The starting design was a 119-residue nanobody set against the strands and loops of an HMA domain-containing protein from unclassified Collinsella.

Target sequence: MPHYPYSDELLIGGMSCCGCAQNVTNALNALDGIWATVTYTDHTACIRSKNPIDREVLEAAVRDAGYYVIKP

Starting nanobody: QVQLVESGGGLVQAGGSLRLSCTASGRDVDDFDMAWFRQAPGKEREFLATVFWHDDNTYYMDSVKGRFTISRDKGKNTVYLQMDSLKPEDTAVYYCTAHDEDDPNAEYWGQGTQVTVSS

In silico complex, binder last:
């Protein structure tokens, strides 16, 4: 957390329950150097990272978990 | 398969308003997330607004917040974009999108409708 200077915000589609938010959280946090917090009610994932964020990598992780990113 | 058709575009003076419509056919999209994008000449497509099917919550980019309103009529398989206080910089082709929440790869795009805002 303290040394994660890069940030982004994603809109997440396909989350129909609060358990879905945990699945997205787990998928994003499995990425090296990524710290993510997913808010089910706001449909958002707040991303912090050690290195500049590759949006395509984040989007692929979300998709592989069964969800998708709406906002680029 | 889903076909999306946008309508309601045209020429309008700065400060004016337009209401865009997007109607889905081929399949019911009541349980899809719906969104609007636009693309100005020589620029990349820009996300504008979305409405989530699950809770009907909305999200707007800062550039259009307070001026544009997304809404939908689930009974008519239609999503709308009300555009108020239009500026010449809003000139673009406007695209409607629909995303099946059950299939992360099932994203559909309309052909677009031209909006031209004159000064």
């Amino acid at each position: 957390m303290p040394h994660y200077p890069y940030s982004d915000e994603l809109l997440i589609g396909g989350m129909s329950c609060c358990g879905c938010a945990q699945n997205v959280t787990n998928a994003l946090n499995a990425l090296d150097g990524i710290w993510a917090t997913v808010t089910y009610t706001d449909h958002t994932a707040c991303i912090r990272s050690k290195n500049p964020i590759d949006r395509e990598v984040l989007e692929a992780a979300v998709r592989d978990a069964g969800y998708y990113v709406i906002k680029p | 398969q889903v076909q999306l058709v946008e309508s309601g575009g045209g020429l309008v003076q700065a400060g004016g308003s337009l209401r865009l419509s997007c109607t889905a056919s081929g399949r019911d999209v009541d349980d899809f997330d719906m969104a609007w994008f636009r693309q100005a000449p020589g620029k990349e497509r820009e996300f504008l607004a979305t409405v989530f099917w699950h809770d009907d919550n909305t999200y707007y980019m800062d550039s259009v917040k307070g001026r544009f309103t997304i809404s939908r009529d689930k009974g008519k398989n239609t999503v709308y974009l009300q555009m108020d206080s239009l500026k010449p910089e809003d000139t673009a082709v406007y695209y409607c999108t629909a995303h099946d929440e059950d299939d992360p790869n099932a994203e559909y795009w309309g052909q677009g409708t031209q909006v031209t805002v004159s000064s």

Numbering runs sequentially along each chain, not by an antibody scheme. All structures and binding outcomes were computed predictions, not measurements.

The binder's CDR2 laid Phe52 against target Leu11, His43 and Ile70, while Asp55, Asn57 and Tyr59 supplied hydrogen bonds. Asp33 of CDR1 and His99 of CDR3 met target Tyr68, and Pro104 of CDR3 sat near target Arg63. Framework residues Phe37, Phe47 and Met61 covered the target's C-terminal end.

## Trial 1

Pro104Val + Asn105Asp altered CDR3, where the proline rested on target Arg63, Gly66 and Tyr67 and the asparagine grazed Arg63. With these replacements introduced, predicted affinity held about steady, and the starting sequence remained the working design. Val104 also reached target Tyr68 and Asp105 formed a salt bridge with Arg63, but the added contacts brought no evident net benefit.

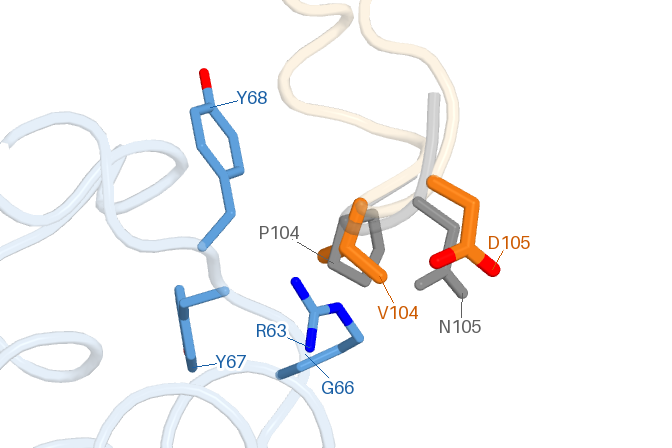
Pro104Val + Asn105Asp, with old side chains gray, new ones orange, and target Arg63, Gly66, Tyr67 and Tyr68 blue. These views use one predicted model apiece and draw its polar contacts as dashes; a bond that most other predictions lack is treated as absent in the text.

## Trial 2

Asp55Gly + Asn105Asp replaced an aspartate hydrogen-bonded to target His43 and the asparagine beside target Arg63. Carrying both, the binder was predicted to interact more weakly than the working design. It could not be placed reliably. Since Asp105 had just been tolerated, the likelier cause was Gly55, which removed a polar side chain and may have loosened CDR2.

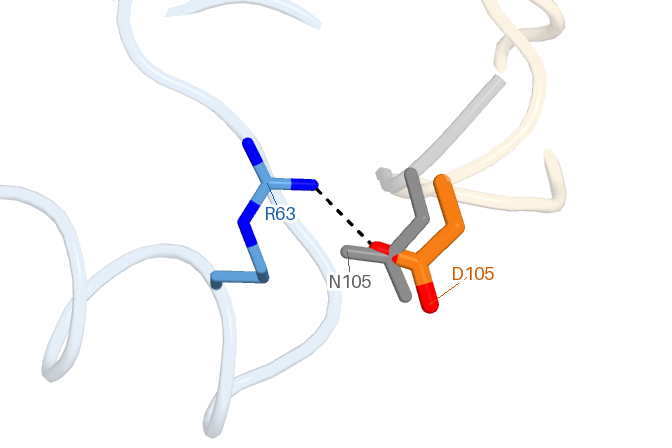
Asn105Asp beside target Arg63.

## Trial 3

Tyr59Lys + Glu101Ser replaced a CDR2 tyrosine that hydrogen-bonded to target Glu9 and touched Leu11 and Lys71, and a CDR3 glutamate that brushed target Gly14 and Tyr68. Judged against the working design, the pair improved predicted binding and was carried forward.

Lys59 stayed against target Leu11 and engaged Asp42 through a salt bridge and a backbone hydrogen bond. Ser101 only grazed target Gly14, and some framework contacts with the target's C-terminus lapsed. Both replacements made the binder less negative, which may have suited the nearby acidic residues, but neither was tested alone.

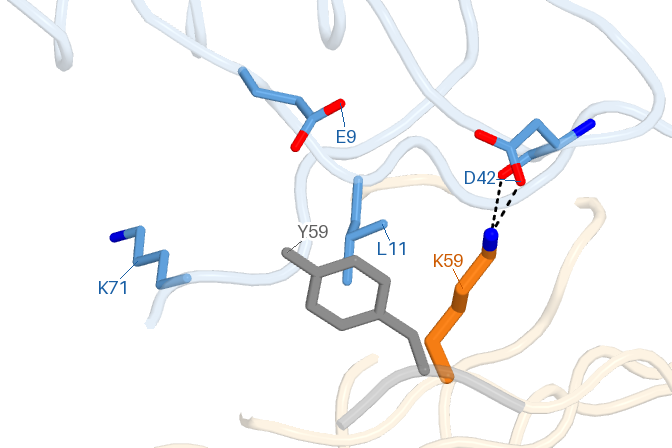
Tyr59Lys with target Glu9, Leu11, Asp42 and Lys71.

## Trial 4

Asp31Asn + Thr50Ser + His54Pro spanned CDR1 and CDR2. Asp31 had no stable partner, Thr50 touched target Ile70, and His54 lay against target Ser16, hydrogen-bonding to its backbone. For this variant, modelled affinity improved, and all three replacements were kept.

Pro54 still touched target Ser16, Ser50 skimmed target Leu11 and Ile70, and Asn31 remained unengaged. Binder Asp33 gained a hydrogen bond to the target's Gly14 backbone, while Asp55 lost its bond to target His43. Proline may have stiffened CDR2 in a suitable shape, although its contribution was not isolated.

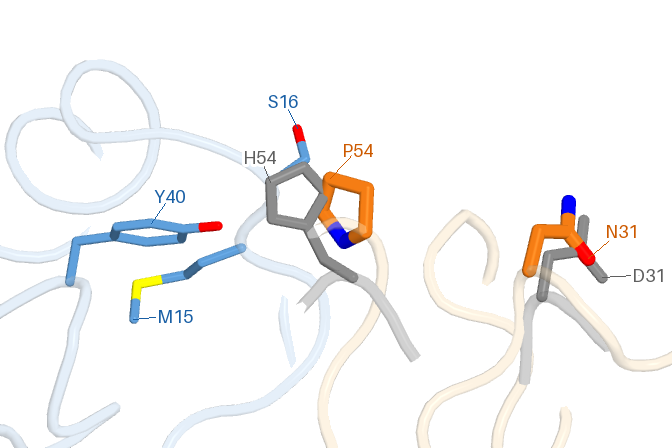
His54Pro + Asp31Asn with target Met15, Ser16 and Tyr40.

## Trial 5

Asp33Glu + Asp55Tyr changed two hydrogen-bonding residues: Asp33 engaged target Tyr68 and the Gly14 backbone, and Asp55 now engaged target Tyr40. With the pair introduced, predicted affinity fell sharply. No dependable arrangement emerged, perhaps because larger side chains could not fit where the short aspartates had bonded.

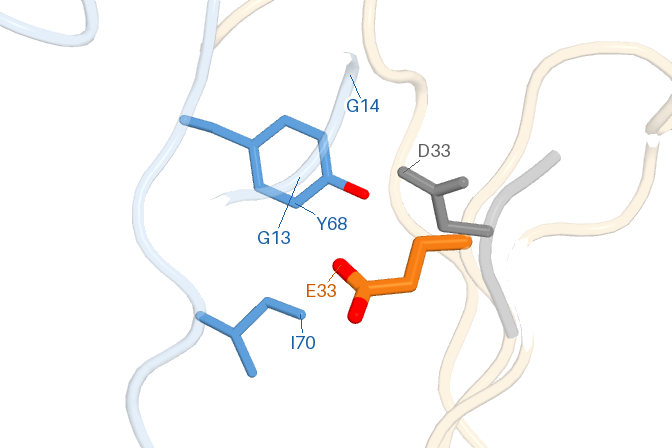
Asp33Glu, overlaid on the earlier design's pose, with target Gly13, Gly14, Tyr68 and Ile70.

## Trial 6

Pro54Phe + Lys59Tyr replaced the proline on target Ser16 and the lysine, which by now touched target Leu11 and hydrogen-bonded to Thr44. The resulting interaction was predicted to be far weaker than the working design's. Phe54 touched target Ser16 and Tyr40, and Tyr59 recovered its bond to target Glu9. However, binder Phe52, Trp53 and Asp55 lost contacts with target Gly13, Ser16 and Tyr40, respectively, suggesting that CDR2 had shifted unfavorably.

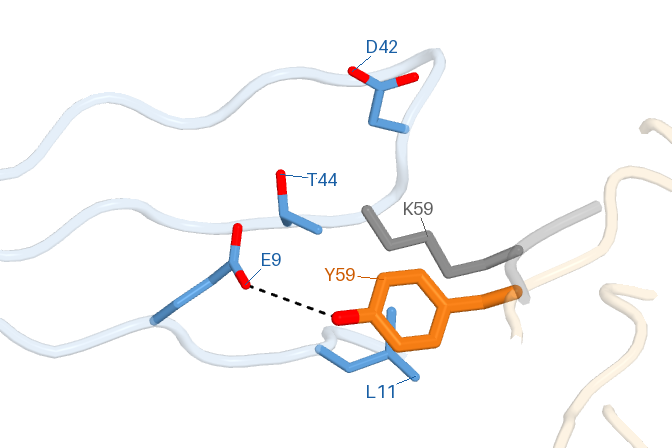
Lys59Tyr with target Glu9, Leu11, Asp42 and Thr44.

## Trial 7

Pro54His + Ser101Ala + Asn105Asp altered the contact with target Ser16 and the glancing approaches to target Gly14 and Arg63. Against the working design, the set greatly diminished predicted binding. His54 hydrogen-bonded to target Tyr40, Asp105 paired with target Arg63, and Ala101 remained peripheral. Yet binder Phe52 left target Leu11 and Gly13, and Trp53 left target Ser16, so the new polar bonds apparently could not offset the lost packing.

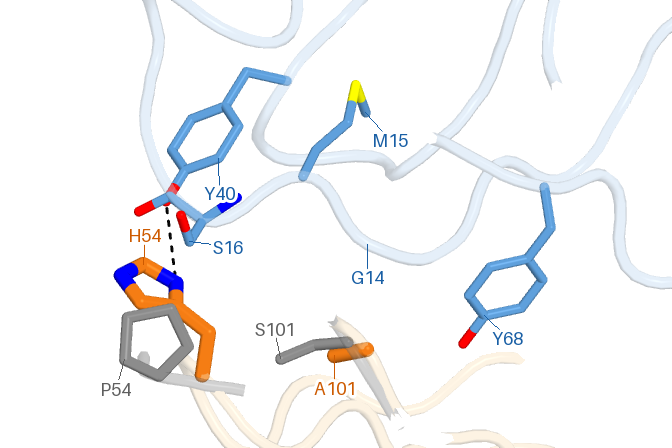
Pro54His + Ser101Ala with target Gly14, Met15, Ser16, Tyr40 and Tyr68.

## Trial 8

Pro54Phe + Lys59Tyr + Glu107Leu changed the residues facing target Ser16, Leu11 and Thr44, along with an unengaged CDR3 glutamate. For this variant, computed affinity declined steeply. Its placement was uncertain, but Leu107 evidently did not rescue the pair from trial 6.

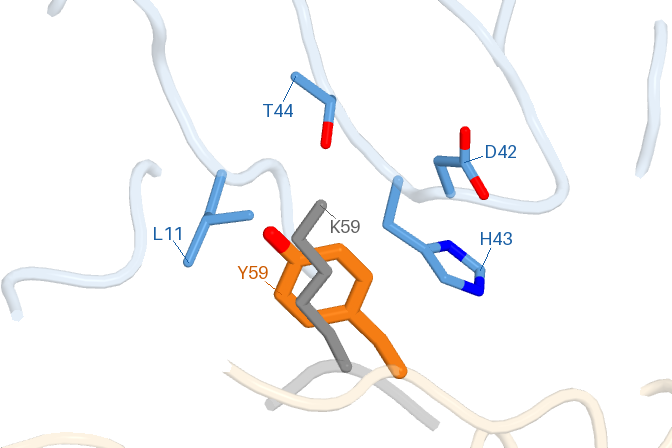
Lys59Tyr with target Leu11, Asp42, His43 and Thr44.

## Trial 9

Asn105Asp + Glu107Leu replaced the asparagine grazing target Arg63 and the glutamate that lacked a lasting contact. In predicted binding, this set outperformed the working design and succeeded it. Asp105 only brushed target Arg63 and Leu107 found no partner, so contacts did not explain the gain. Moving a negative charge nearer the arginine may have helped.

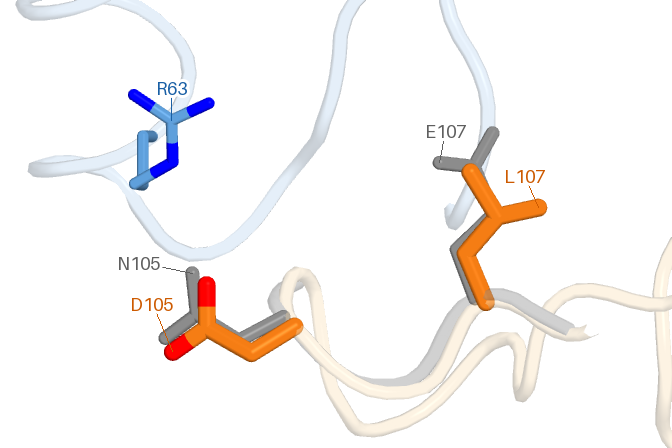
Asn105Asp + Glu107Leu with target Arg63.

## Trial 10

Asp33Ser + Asn57Asp changed the aspartate bonded to target Gly14 and Tyr68, and an asparagine lightly touching target Tyr40, Thr41 and His43. With both introduced, expected affinity fell markedly. No reliable complex was obtained. Serine may have been too short to bridge the same partners, or Asp57 may have been repelled by target Asp42.

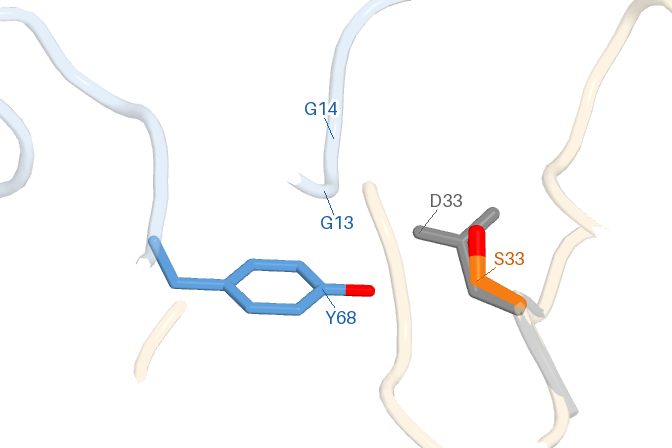
Asp33Ser, overlaid on the earlier design's pose, with target Gly13, Gly14 and Tyr68.

## Trial 11

Phe52Ile + Pro104Ala replaced the ring lying against target Gly13, His43 and Ile70, and the proline against target Arg63, Gly66 and Tyr67. Carrying these, the binder formed a much weaker modelled interaction than the working design. Its position was unresolved; the smaller side chains plausibly left both patches underfilled.

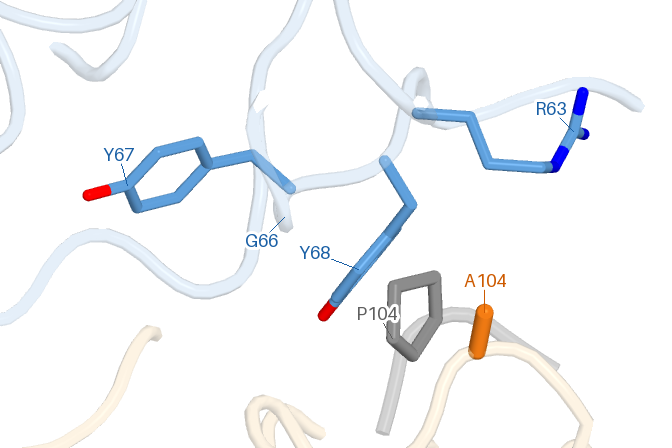
Pro104Ala, overlaid on the earlier design's pose, with target Arg63, Gly66, Tyr67 and Tyr68.

## Trial 12

Asn57Gly + His99Phe replaced the asparagine skirting target Tyr40, Thr41 and His43, and the histidine resting on target Tyr68. Relative to the working design, the pair severely reduced predicted binding. Without a trustworthy structure, a more flexible CDR2 and a poorer fit at binder position 99 both remained possible causes.

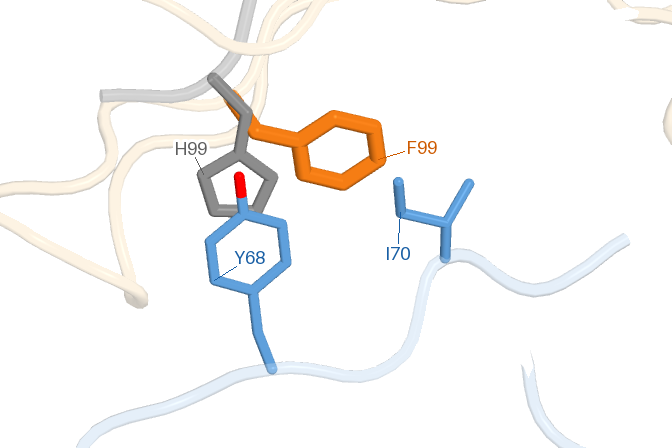
His99Phe with target Tyr68 and Ile70.

## Trial 13

Asp33Leu + Pro54Tyr changed the partner of target Gly14 and Tyr68, and the proline on target Ser16. For this variant, predicted affinity declined greatly. No binding geometry was established. Leucine cannot make aspartate's side-chain hydrogen bonds, and tyrosine lacks proline's backbone constraint, so either could have contributed.

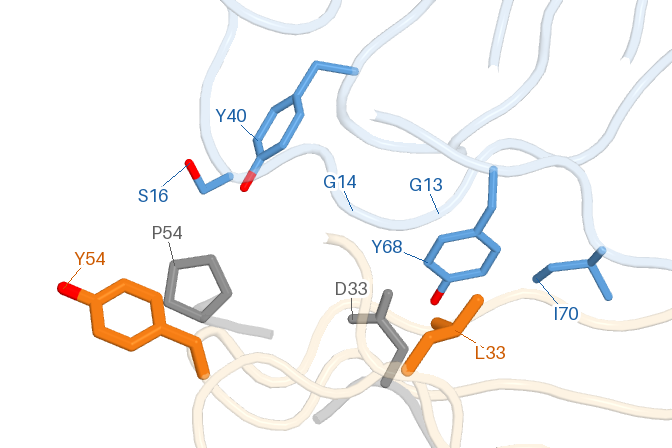
Asp33Leu + Pro54Tyr, overlaid on the earlier design's pose, with target Gly13, Gly14, Ser16, Tyr40, Tyr68 and Ile70.

## Trial 14

Met34Leu + Pro104Ile replaced a CDR1 methionine without persistent target contact and the proline on target Arg63, Gly66 and Tyr67. The set surpassed the working design in predicted binding and was adopted. Ile104 kept those contacts and added target Tyr68, probably burying more nonpolar surface. Valine had reached the same residue without a net gain in trial 1, however, so isoleucine's extra bulk or an indirect effect of Leu34, which stayed off the target, may have mattered.

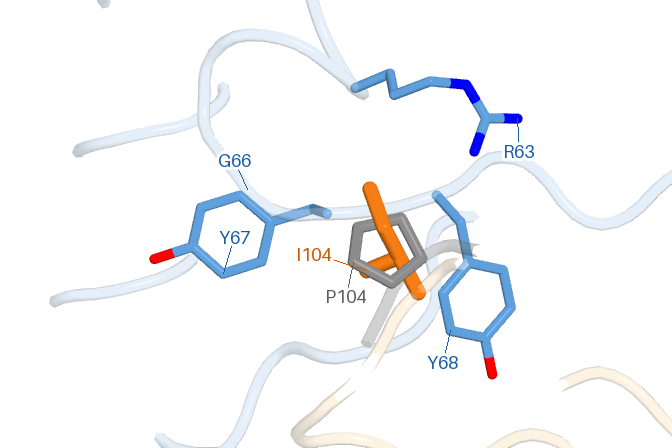
Pro104Ile with target Arg63, Gly66, Tyr67 and Tyr68.

## Trial 15

Pro54Tyr + Ile104Gly exchanged the proline on target Ser16 and the isoleucine covering target Arg63 and Gly66 to Tyr68. With these introduced, computed affinity dropped steeply. The complex could not be modelled with confidence. Glycine offered no side chain for packing, which probably compounded any disturbance to CDR2.

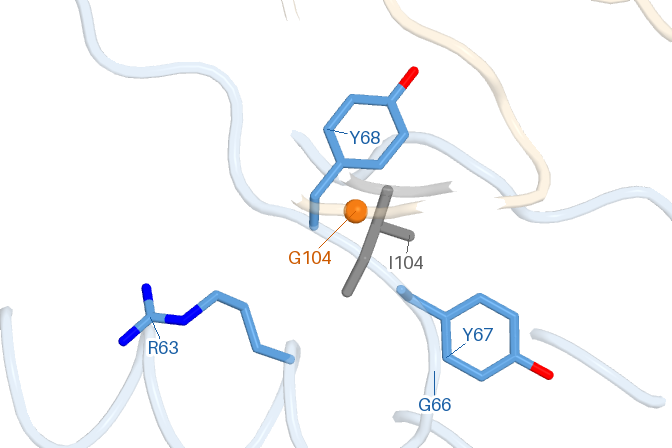
Ile104Gly with target Arg63, Gly66, Tyr67 and Tyr68.

## Trial 16

Phe52Gln + Pro54Phe replaced the ring contacting target Leu11, Gly13, His43 and Ile70, and the proline beside target Ser16. Carrying both, the binder was expected to interact far more weakly than the working design. No clear placement emerged. Polar glutamine probably suited this largely nonpolar patch poorly, though Phe54 had also accompanied earlier losses.

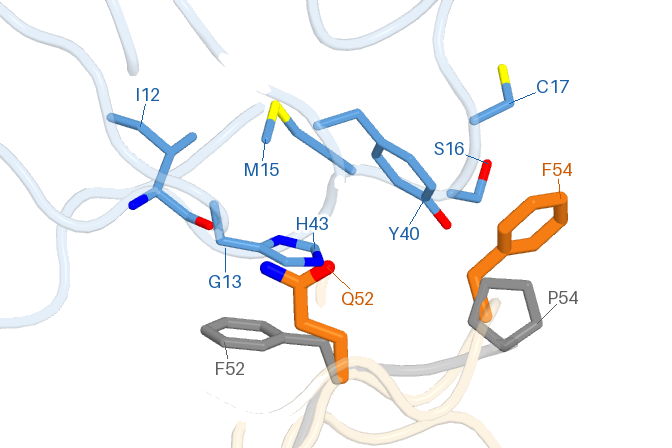
Phe52Gln + Pro54Phe, overlaid on the earlier design's pose, with target Ile12, Gly13, Met15, Ser16, Cys17, Tyr40 and His43.

## Trial 17

His99Phe + Ser101Arg changed the histidine against target Tyr68 and the serine grazing target Gly14. Judged against the working design, the pair diminished predicted binding. Phe99 touched target Tyr68 and Ile70, while Arg101 lay against target Gly14 and hydrogen-bonded to its backbone. These added contacts did not explain the decline.

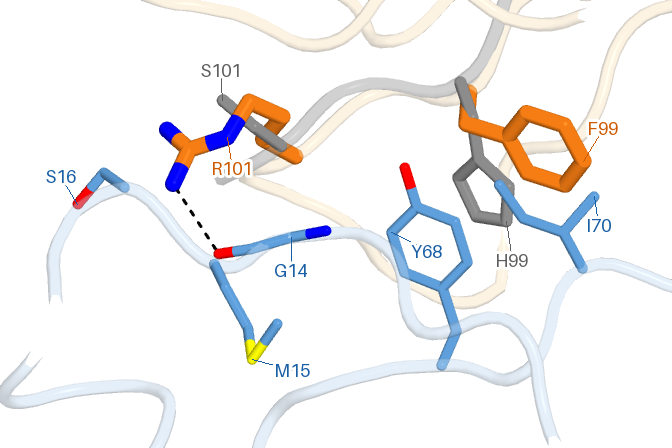
Ser101Arg + His99Phe with target Gly14, Met15, Ser16, Tyr68 and Ile70.

## Trial 18

Phe52Glu + Ser101Arg + Asp105Glu replaced the ring on the target's Leu11 and Ile70 patch, the serine near target Gly14, and an aspartate by then salt-bridged to target Arg63. For this variant, modelled affinity declined sharply. Its geometry was uncertain, but placing a charged glutamate against nonpolar residues was a plausible cause.

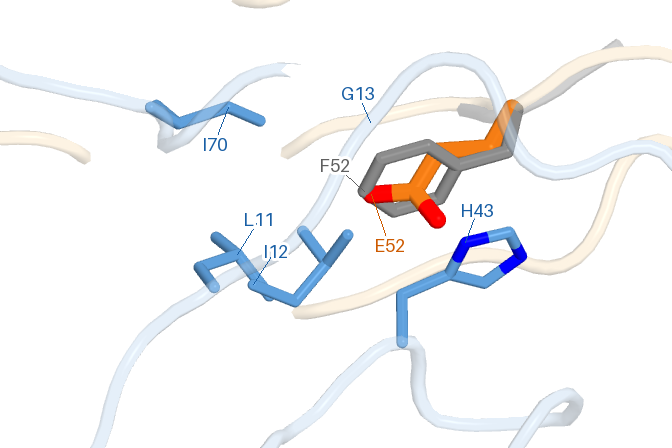
Phe52Glu, overlaid on the earlier design's pose, with target Leu11, Ile12, Gly13, His43 and Ile70.

## The resulting design

The best design came from trial 14 and was predicted to bind far better than the start, with a confidently modelled interface. It carried Asp31Asn + Met34Leu + Thr50Ser + His54Pro + Tyr59Lys + Glu101Ser + Pro104Ile + Asn105Asp + Glu107Leu.

Final sequence: QVQLVESGGGLVQAGGSLRLSCTASGRDVDNFDLAWFRQAPGKEREFLASVFWPDDNTKYMDSVKGRFTISRDKGKNTVYLQMDSLKPEDTAVYYCTAHDSDDIDALYWGQGTQVTVSS

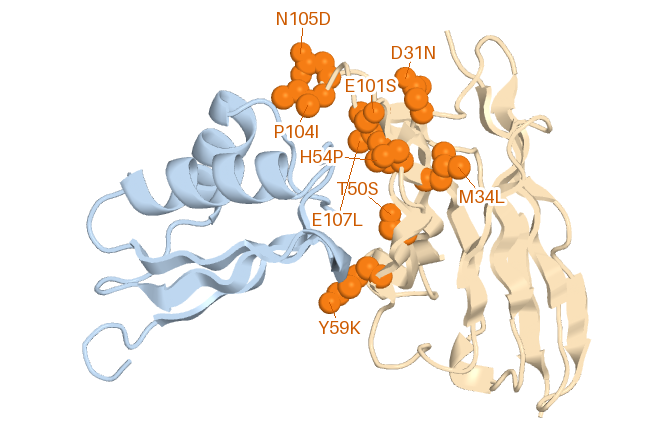
The final complex, with the target pale blue, the binder pale orange, and side chains differing from the start as orange spheres.

The predictions favored an aromatic ring at binder position 52 against target Leu11, Gly13, His43 and Ile70, with framework Phe37 and Phe47 extending the nonpolar contact. They also favored a short hydrogen-bonding aspartate at 33 for target Gly14 and Tyr68, and histidine at 99 beside that tyrosine. In CDR2, the preferred combination placed rigid Pro54 and its neighbor Trp53 on target Ser16, with Asp55 and Lys59 hydrogen-bonded to target Tyr40 and Thr44, respectively. In CDR3, it placed bulky, nonpolar Ile104 over target Gly66 to Tyr68 and acidic Asp105 by target Arg63.

Because replacements always came in groups, these individual preferences remained inferences. The predictions disfavored variants that replaced Asp33, made position 52 smaller or polar, put an aromatic residue at 54 or phenylalanine at 99, introduced glycine at 55 or 57, or trimmed 104 to alanine or glycine. New hydrogen bonds and salt bridges did not appear to compensate when packing around Phe52 and Trp53 was lost.